Designing a minibinder for a WXG100 family protein

The target is a WXG100 family type VII secretion target from Micromonosporaceae.

Target sequence: MSTSQEFERGAQRLRVEVRRLTDVHHDLRQALAHRVWQGPASERFERSVRRRESEIAEQRDLLDLLARRLEDAAATAARHEATA

Starting binder: MKRRSRIRRFVEEFLRPLRRAGDGDNEEEILRRIFRAIEEADRRIESIFERLRELKRIYRESDNPEDRKQIRKLYRVLSRIVDR

Co-folded model of the target and the binder:
């Protein structure tokens, strides 16, 4: 398998995982919307869960960026392979 | 080197007392959805890191300076993901 094909395969795998992580993130947001946050223990729990929800969203966005970077790398490798 | 998510510690510290006190089926179900979603996200992110280790091989085998530049950008993004 060529370098270009390896980068493109990696990008495709990441795009699949980004979609699945988006689904998981959506499920998390729905469950948070149904929760009634009353009382001191519930408030600490809410802060922790919302922090993790924000981290998951950021990690998903970074994985999407990584997929785009792999696509760029694949295009670059394909260009060089075509001139060889 | 992987860094463990703080979610497992969060679950052990904050959800266990709620489970023991759970007398509402709807509330327990919502909490389970939250816990399941967070665990699923963690597992998928962990799986992605295992697959991305193949990029090290591509980097070491590439003679093309432009490919190496792109792979360095990829590692920078990966480092940010791991820090979460």
């Amino acid at each position: 398998m060529s370098t270009s094909q390896e980068f493109e395969r990696g990008a495709q795998r990441l795009r699949v995982e980004v979609r699945r992580l988006t689904d998981v993130h959506h499920d998390l947001r729905q469950a948070l919307a149904h929760r009634v946050w009353q009382g001191p223990a519930s408030e600490r729990f809410e802060r922790s869960v919302r922090r993790r929800e924000s981290e998951i969203a950021e990690q998903r966005d970074l994985l999407d960026l990584l997929a785009r970077r792999l696509e760029d790398a694949a295009a670059t490798a394909a260009r060089h392979e075509a001139t060889a | 080197m992987k860094r463990r998510s703080r979610i497992r510690r969060f679950v052990e510290e904050f959800l266990r007392p709620l489970r023991r006190a759970g007398d509402g089926d709807n509330e327990e179900e919502i909490l389970r959805r939250i816990f399941r979603a967070i665990e699923e996200a963690d597992r998928r992110i962990e799986s992605i890191f295992e697959r991305l280790r193949e990029l090290k091989r591509i980097y070491r085998e590439s003679d093309n300076p432009e490919d190496r530049k792109q792979i360095r950008k990829l590692y920078r993004v990966l480092s940010r993901i791991v820090d979460r």

All structures and binding effects here are computed predictions, not laboratory measurements.

1. Would the swaps L31->M/D67->L/V77->I hurt the starting binder's grip on the target? No, they are predicted to improve it, and this variant becomes the template, the best design so far. In helix 3, D67 only grazes the target, whereas L67 rests against the target's F7 and A73. Trading a charge for a hydrophobic side chain plausibly suits that patch, though no swap is tested alone. M31, in helix 2, keeps the old contacts with target R35 and F45, while I77 in this model loses valine's hold on target L62 and L66.

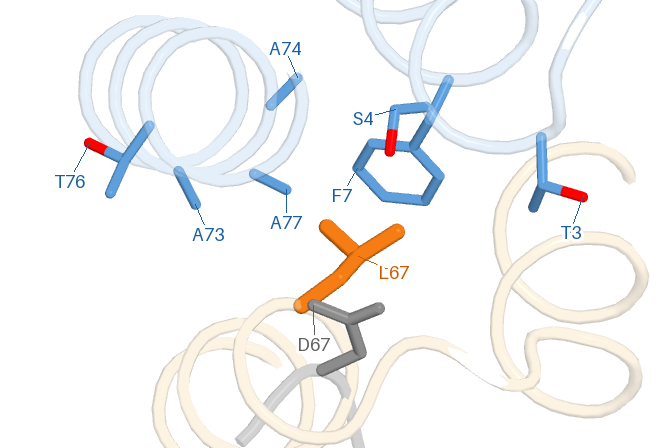
D67->L near target F7, A73 and T76, with the old side chain gray, the new one orange and target residues blue. Only one of the repeated predictions is pictured each time, with dashes for its possible hydrogen bonds; the description keeps to bonds found in a majority of the models.

2. Is R44->I something I'd regret ordering? No, predicted binding improves, and the swap joins the template. The binder's R44, in helix 2, forms a salt bridge with target E17 but also sits near the like charge of target R20. Isoleucine gives up both interactions and still lies against R20 and L21. A nonpolar side chain probably suits that leucine and the hydrocarbon stem of R20.

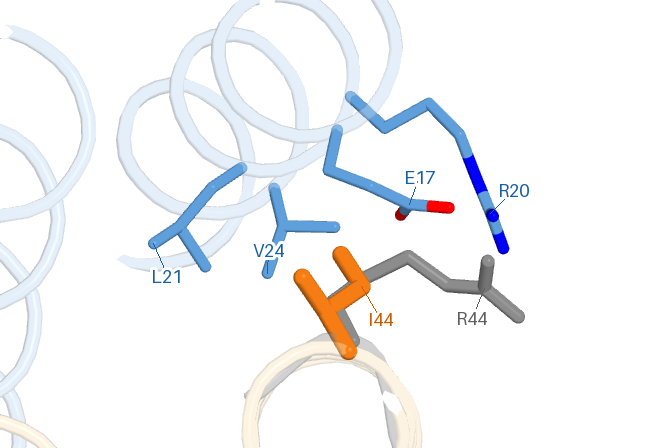
R44->I among target E17, R20, L21 and V24.

3. Is M31->F/I77->F/R84->D better, worse or the same as the template? Worse, by prediction, so the template stays. In the template's current model, I77 nestles against target L62, L65 and L66, which the bulkier F77 hardly reaches. At the binder's C-terminus, aspartate loses arginine's salt bridge with target E58. F31 keeps target F45 and exchanges R35 for W37. Either of the first two losses could account for the decline.

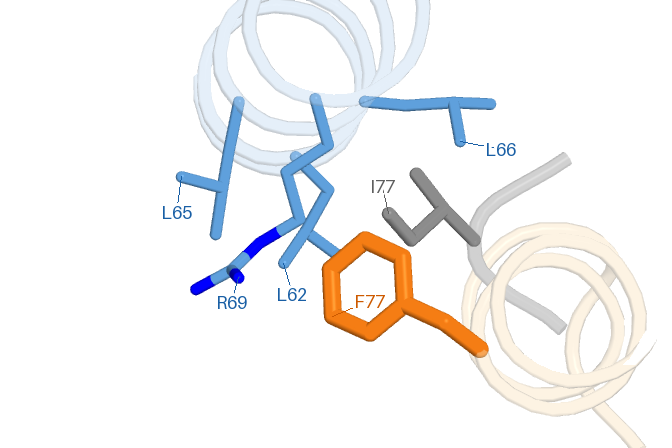
I77->F beside target L62, L65, L66 and R69.

4. Does F10->Q compromise binding? No, modelled binding is about the same, and the template is kept. F10, in helix 1, leans on target F45 and S48, while glutamine makes no lasting contact. Losing the ring costs little, which suggests that this contact is dispensable.

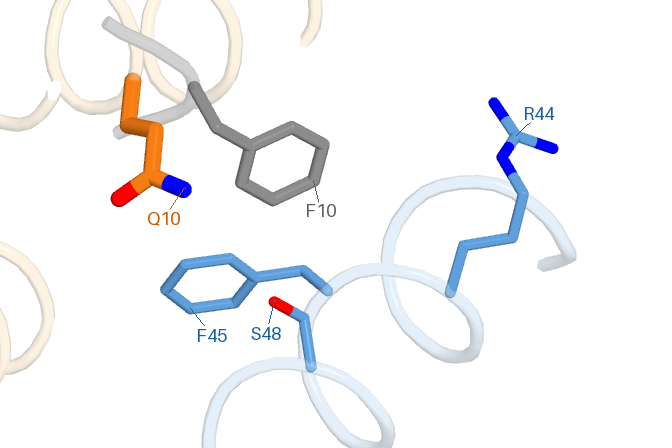
F10->Q near target R44, F45 and S48.

5. Would R3->H loosen the binder's grip? No, binding is expected to hold roughly steady, and the swap is not adopted. Neither arginine nor histidine at this spot in helix 1 touches the target consistently, so there appears to be little to gain or lose.

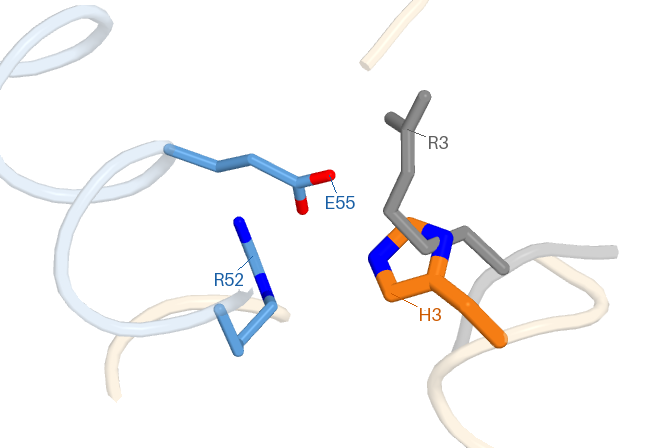
R3->H with target R52 and E55.

6. Would I regret ordering I30->K/I48->Y/L74->V? Probably, since predicted binding gets far worse, and the template stands. In helix 2, I30 lies across target A31, H34 and R35, whereas lysine offers only a hydrogen bond to the H34 backbone. Y48 keeps target L63 and adds L14. In helix 3, V74 meets the same target L66, R69 and L70 as leucine, but the binder's L67 loses target F7 and A73. Weaker nonpolar packing is a plausible cause, though the blame cannot be assigned to one swap.

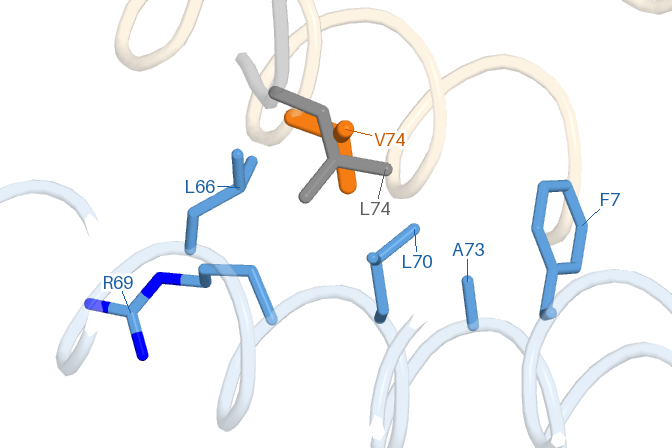
L74->V amid target F7, L66, R69, L70 and A73.

7. How does F10->N/D42->I/Q70->I compare with the template? It is computed to bind far worse and is set aside. In helix 2, I42 loses aspartate's salt bridge with target R52. In helix 3, Q70 hydrogen-bonds to target T76, which isoleucine cannot do, and I70 lies by target L66 and R69 as the whole binder shifts. N10 also lets go of the target, but that was tolerated in trial 4, so the lost polar pairings are the likelier culprits.

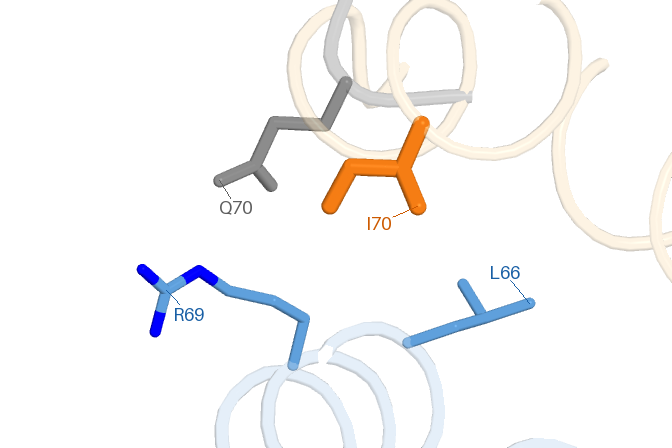
Q70->I near target L66 and R69, with the old binder laid onto the new pose.

8. Does L78->K compromise binding? Yes, predicted binding is weaker, so leucine stays. L78, in helix 3, only brushes target L66, and lysine makes no stable contact. Elsewhere, the binder's R57 loses its salt bridge with target E6, and its E66 and Q70 part from target T76. The small local change explains little, although a charge here might disturb how the helix sits.

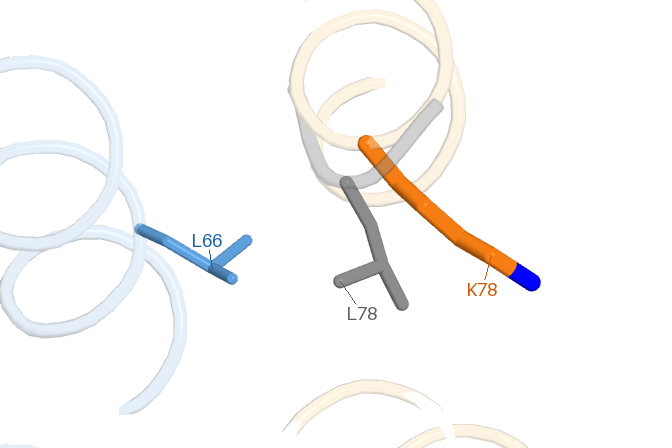
L78->K next to target L66.

9. Would I71->V hurt the binder's grip? No, the prediction is about level, and the template keeps isoleucine. Both residues touch target F7 from helix 3. Valine is one carbon smaller but similarly branched and hydrophobic, which seems sufficient.

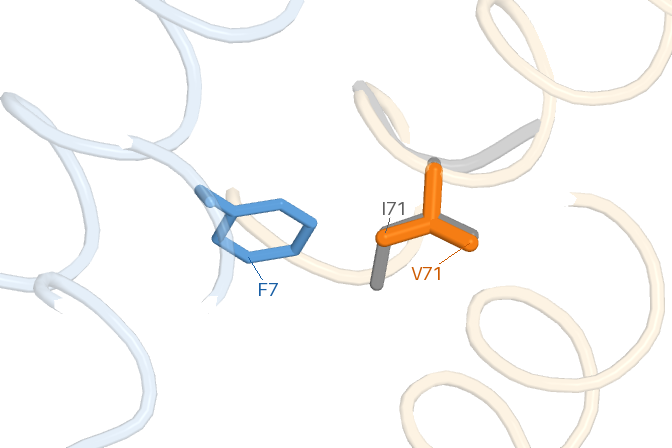
I71->V against target F7.

10. Is E66->R/L74->M an order I'd regret? No, it is predicted to improve binding and becomes the template. M74 meets target L66, R69 and L70 just as leucine does, and its flexible chain may fit them more closely. The binder's R66, also in helix 3, still touches target T76 but replaces a salt bridge to target R79 with a nearby like charge, which would normally be a cost. The binder's Q70 gains contact with target A73. These contacts do not clearly explain the improvement, and neither swap can claim it alone.

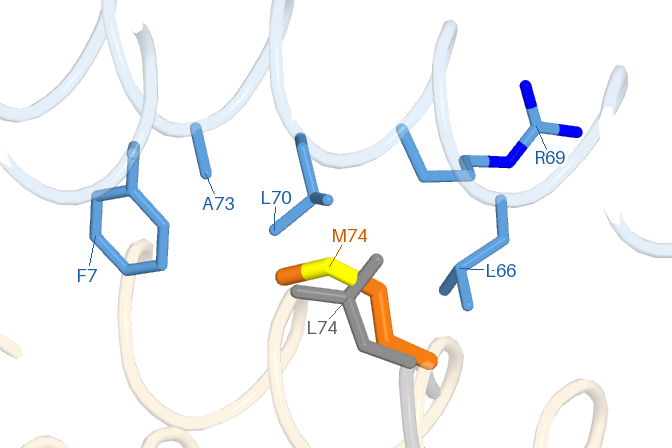
L74->M amid target F7, L66, R69, L70 and A73.

11. Is I34->V/E61->R/Q70->I better, worse or the same? Worse in the prediction, leaving the template unchanged. In helix 2, V34 keeps target L28 and V49 but exchanges A31 for F45. R61 makes a salt bridge with target E6 where glutamate had no steady partner. I70 stays against target A73 and T76 but lacks the hydrogen bond to T76. That bond also disappeared in trial 7, hinting that it matters, although other swaps accompany its loss each time.

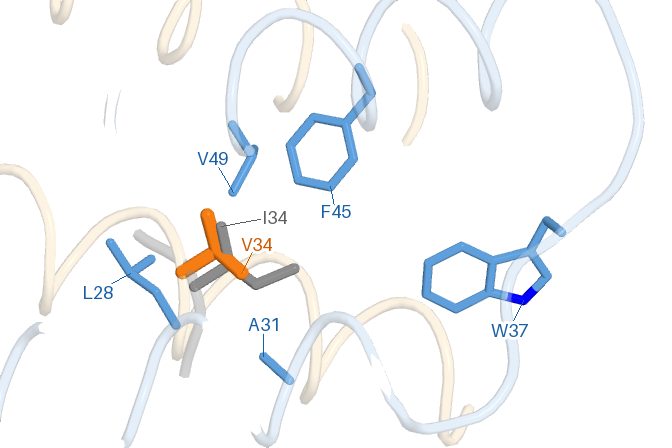
I34->V among target L28, A31, W37, F45 and V49.

12. Does I44->Q compromise binding? Yes, modelled binding is far worse, and isoleucine is retained. The binder's I44 lies against target E17, R20 and L21. Glutamine keeps the latter two and even adds a hydrogen bond to the L21 backbone. Since both arginine and glutamine fare worse than isoleucine, this position seems to reward nonpolar packing more than polar bonding.

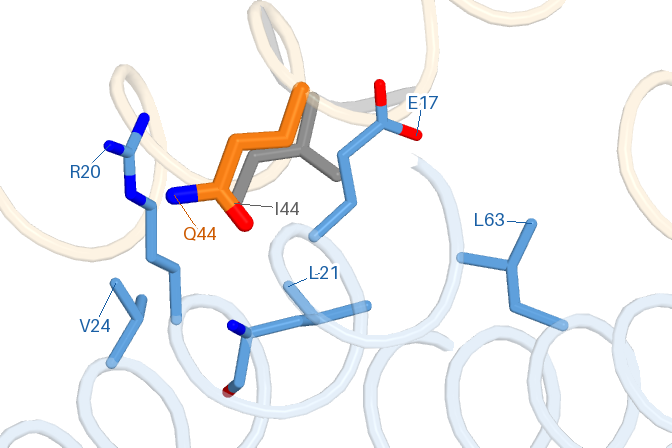
I44->Q with target E17, R20, L21, V24 and L63.

13. Would E40->D weaken the binder's hold? No, predicted binding stays about the same, and the template is unchanged. From helix 2, E40 forms a salt bridge with target R20 and touches V24. The shorter aspartate loses the bridge and only skims V24, so these contacts apparently contribute little.

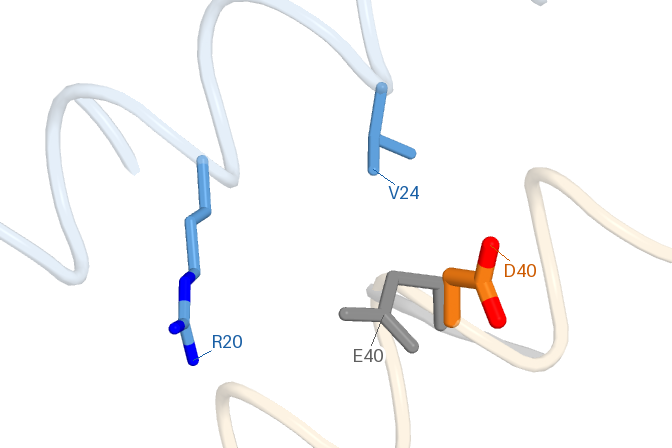
E40->D beside target R20 and V24.

14. Would I regret ordering F10->N/P17->E/A21->V? Not really, as computed binding is roughly unchanged, though the swaps are not carried forward. All lie in helix 1. In the current template F10 touches target A41 and F45, while N10 keeps F45 and hydrogen-bonds to S48. E17 of the binder reaches target A41, which proline did not, and position 21 stays clear of the target. Gains and losses may cancel, and position 10 again looks tolerant.

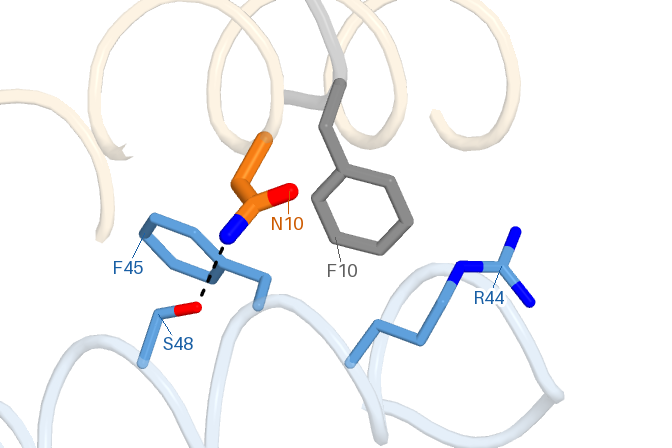
F10->N near target R44, F45 and S48, with the old binder laid onto the new pose.

15. Is I58->L better, worse or the same as the template? About the same, by prediction, so isoleucine stays. Both side chains sit in helix 2 against target E6 and F7. They match in size and hydrophobicity, and the different branching seems unimportant here.

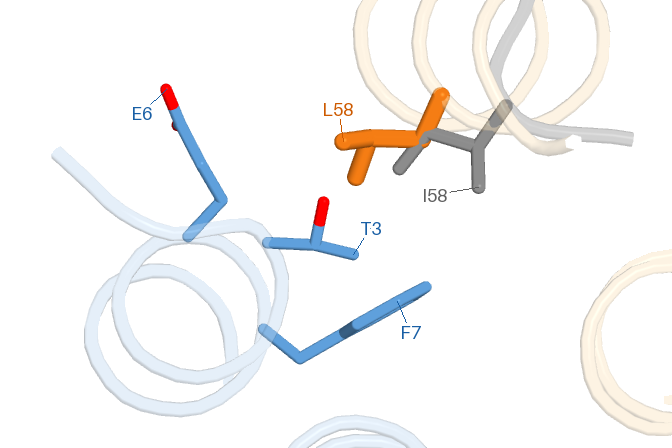
I58->L near target T3, E6 and F7.

16. Does I30->L/N64->K/I71->F compromise binding? Yes, it is predicted to be far worse, and the template stands. L30 preserves the contacts with target A31, H34 and R35, and K64, in the loop before helix 3, leans on target H80, which asparagine only grazed. F71, however, loses target F7, and the binder's R66 contact and Q70 hydrogen bond with target T76 disappear. Since valine was tolerated at 71, the large ring may be a poor fit, but it is not tested alone.

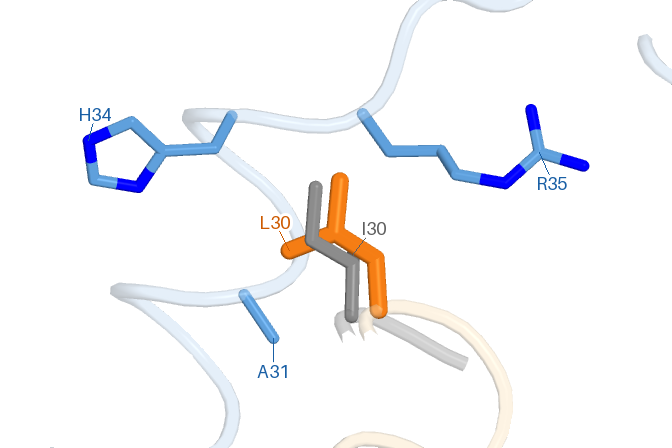
I30->L beside target A31, H34 and R35.

The best design overall is the template from trial 10. It carries L31->M/R44->I/E66->R/D67->L/L74->M/V77->I and is predicted to bind far better than the starting binder, with a confidently modelled interface.

Final binder: MKRRSRIRRFVEEFLRPLRRAGDGDNEEEIMRRIFRAIEEADRIIESIFERLRELKRIYRESDNPRLRKQIRKMYRILSRIVDR

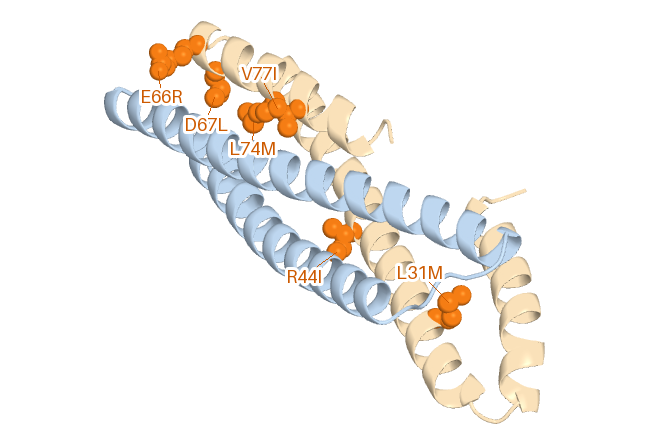
The final complex, with the target pale blue, the binder pale orange and side chains that differ from the start as orange spheres.

What does this target want from a binder? The predictions favor a long stripe of aliphatic side chains on binder helices 2 and 3. The clearest preference is isoleucine over arginine or glutamine at binder position 44, against target R20 and L21. Binder I30, M31, I34 and I38 cover the region around target L28, A31, R35, F45 and V49. Binder I58, L67 and I71 surround target F7, with leucine tolerated at 58 and valine at 71. Binder I48, M74, I77 and I81 meet the target's leucines from L62 to L70.

The favored design also keeps polar pairings: binder D42 with target R52, Q70 with target T76, and R84 with target E58. Their support comes only from combined swaps. Binder positions 3, 10 and 40 appear forgiving.

The predictions argue against a polar residue at binder position 44 or lysine at 78. More tentatively, they disfavor aromatic rings at 48, 71 and 77, lysine at 30, and valine at 34 or 74, each tried only alongside other swaps. A new hydrogen bond or salt bridge is no guarantee of better predicted binding.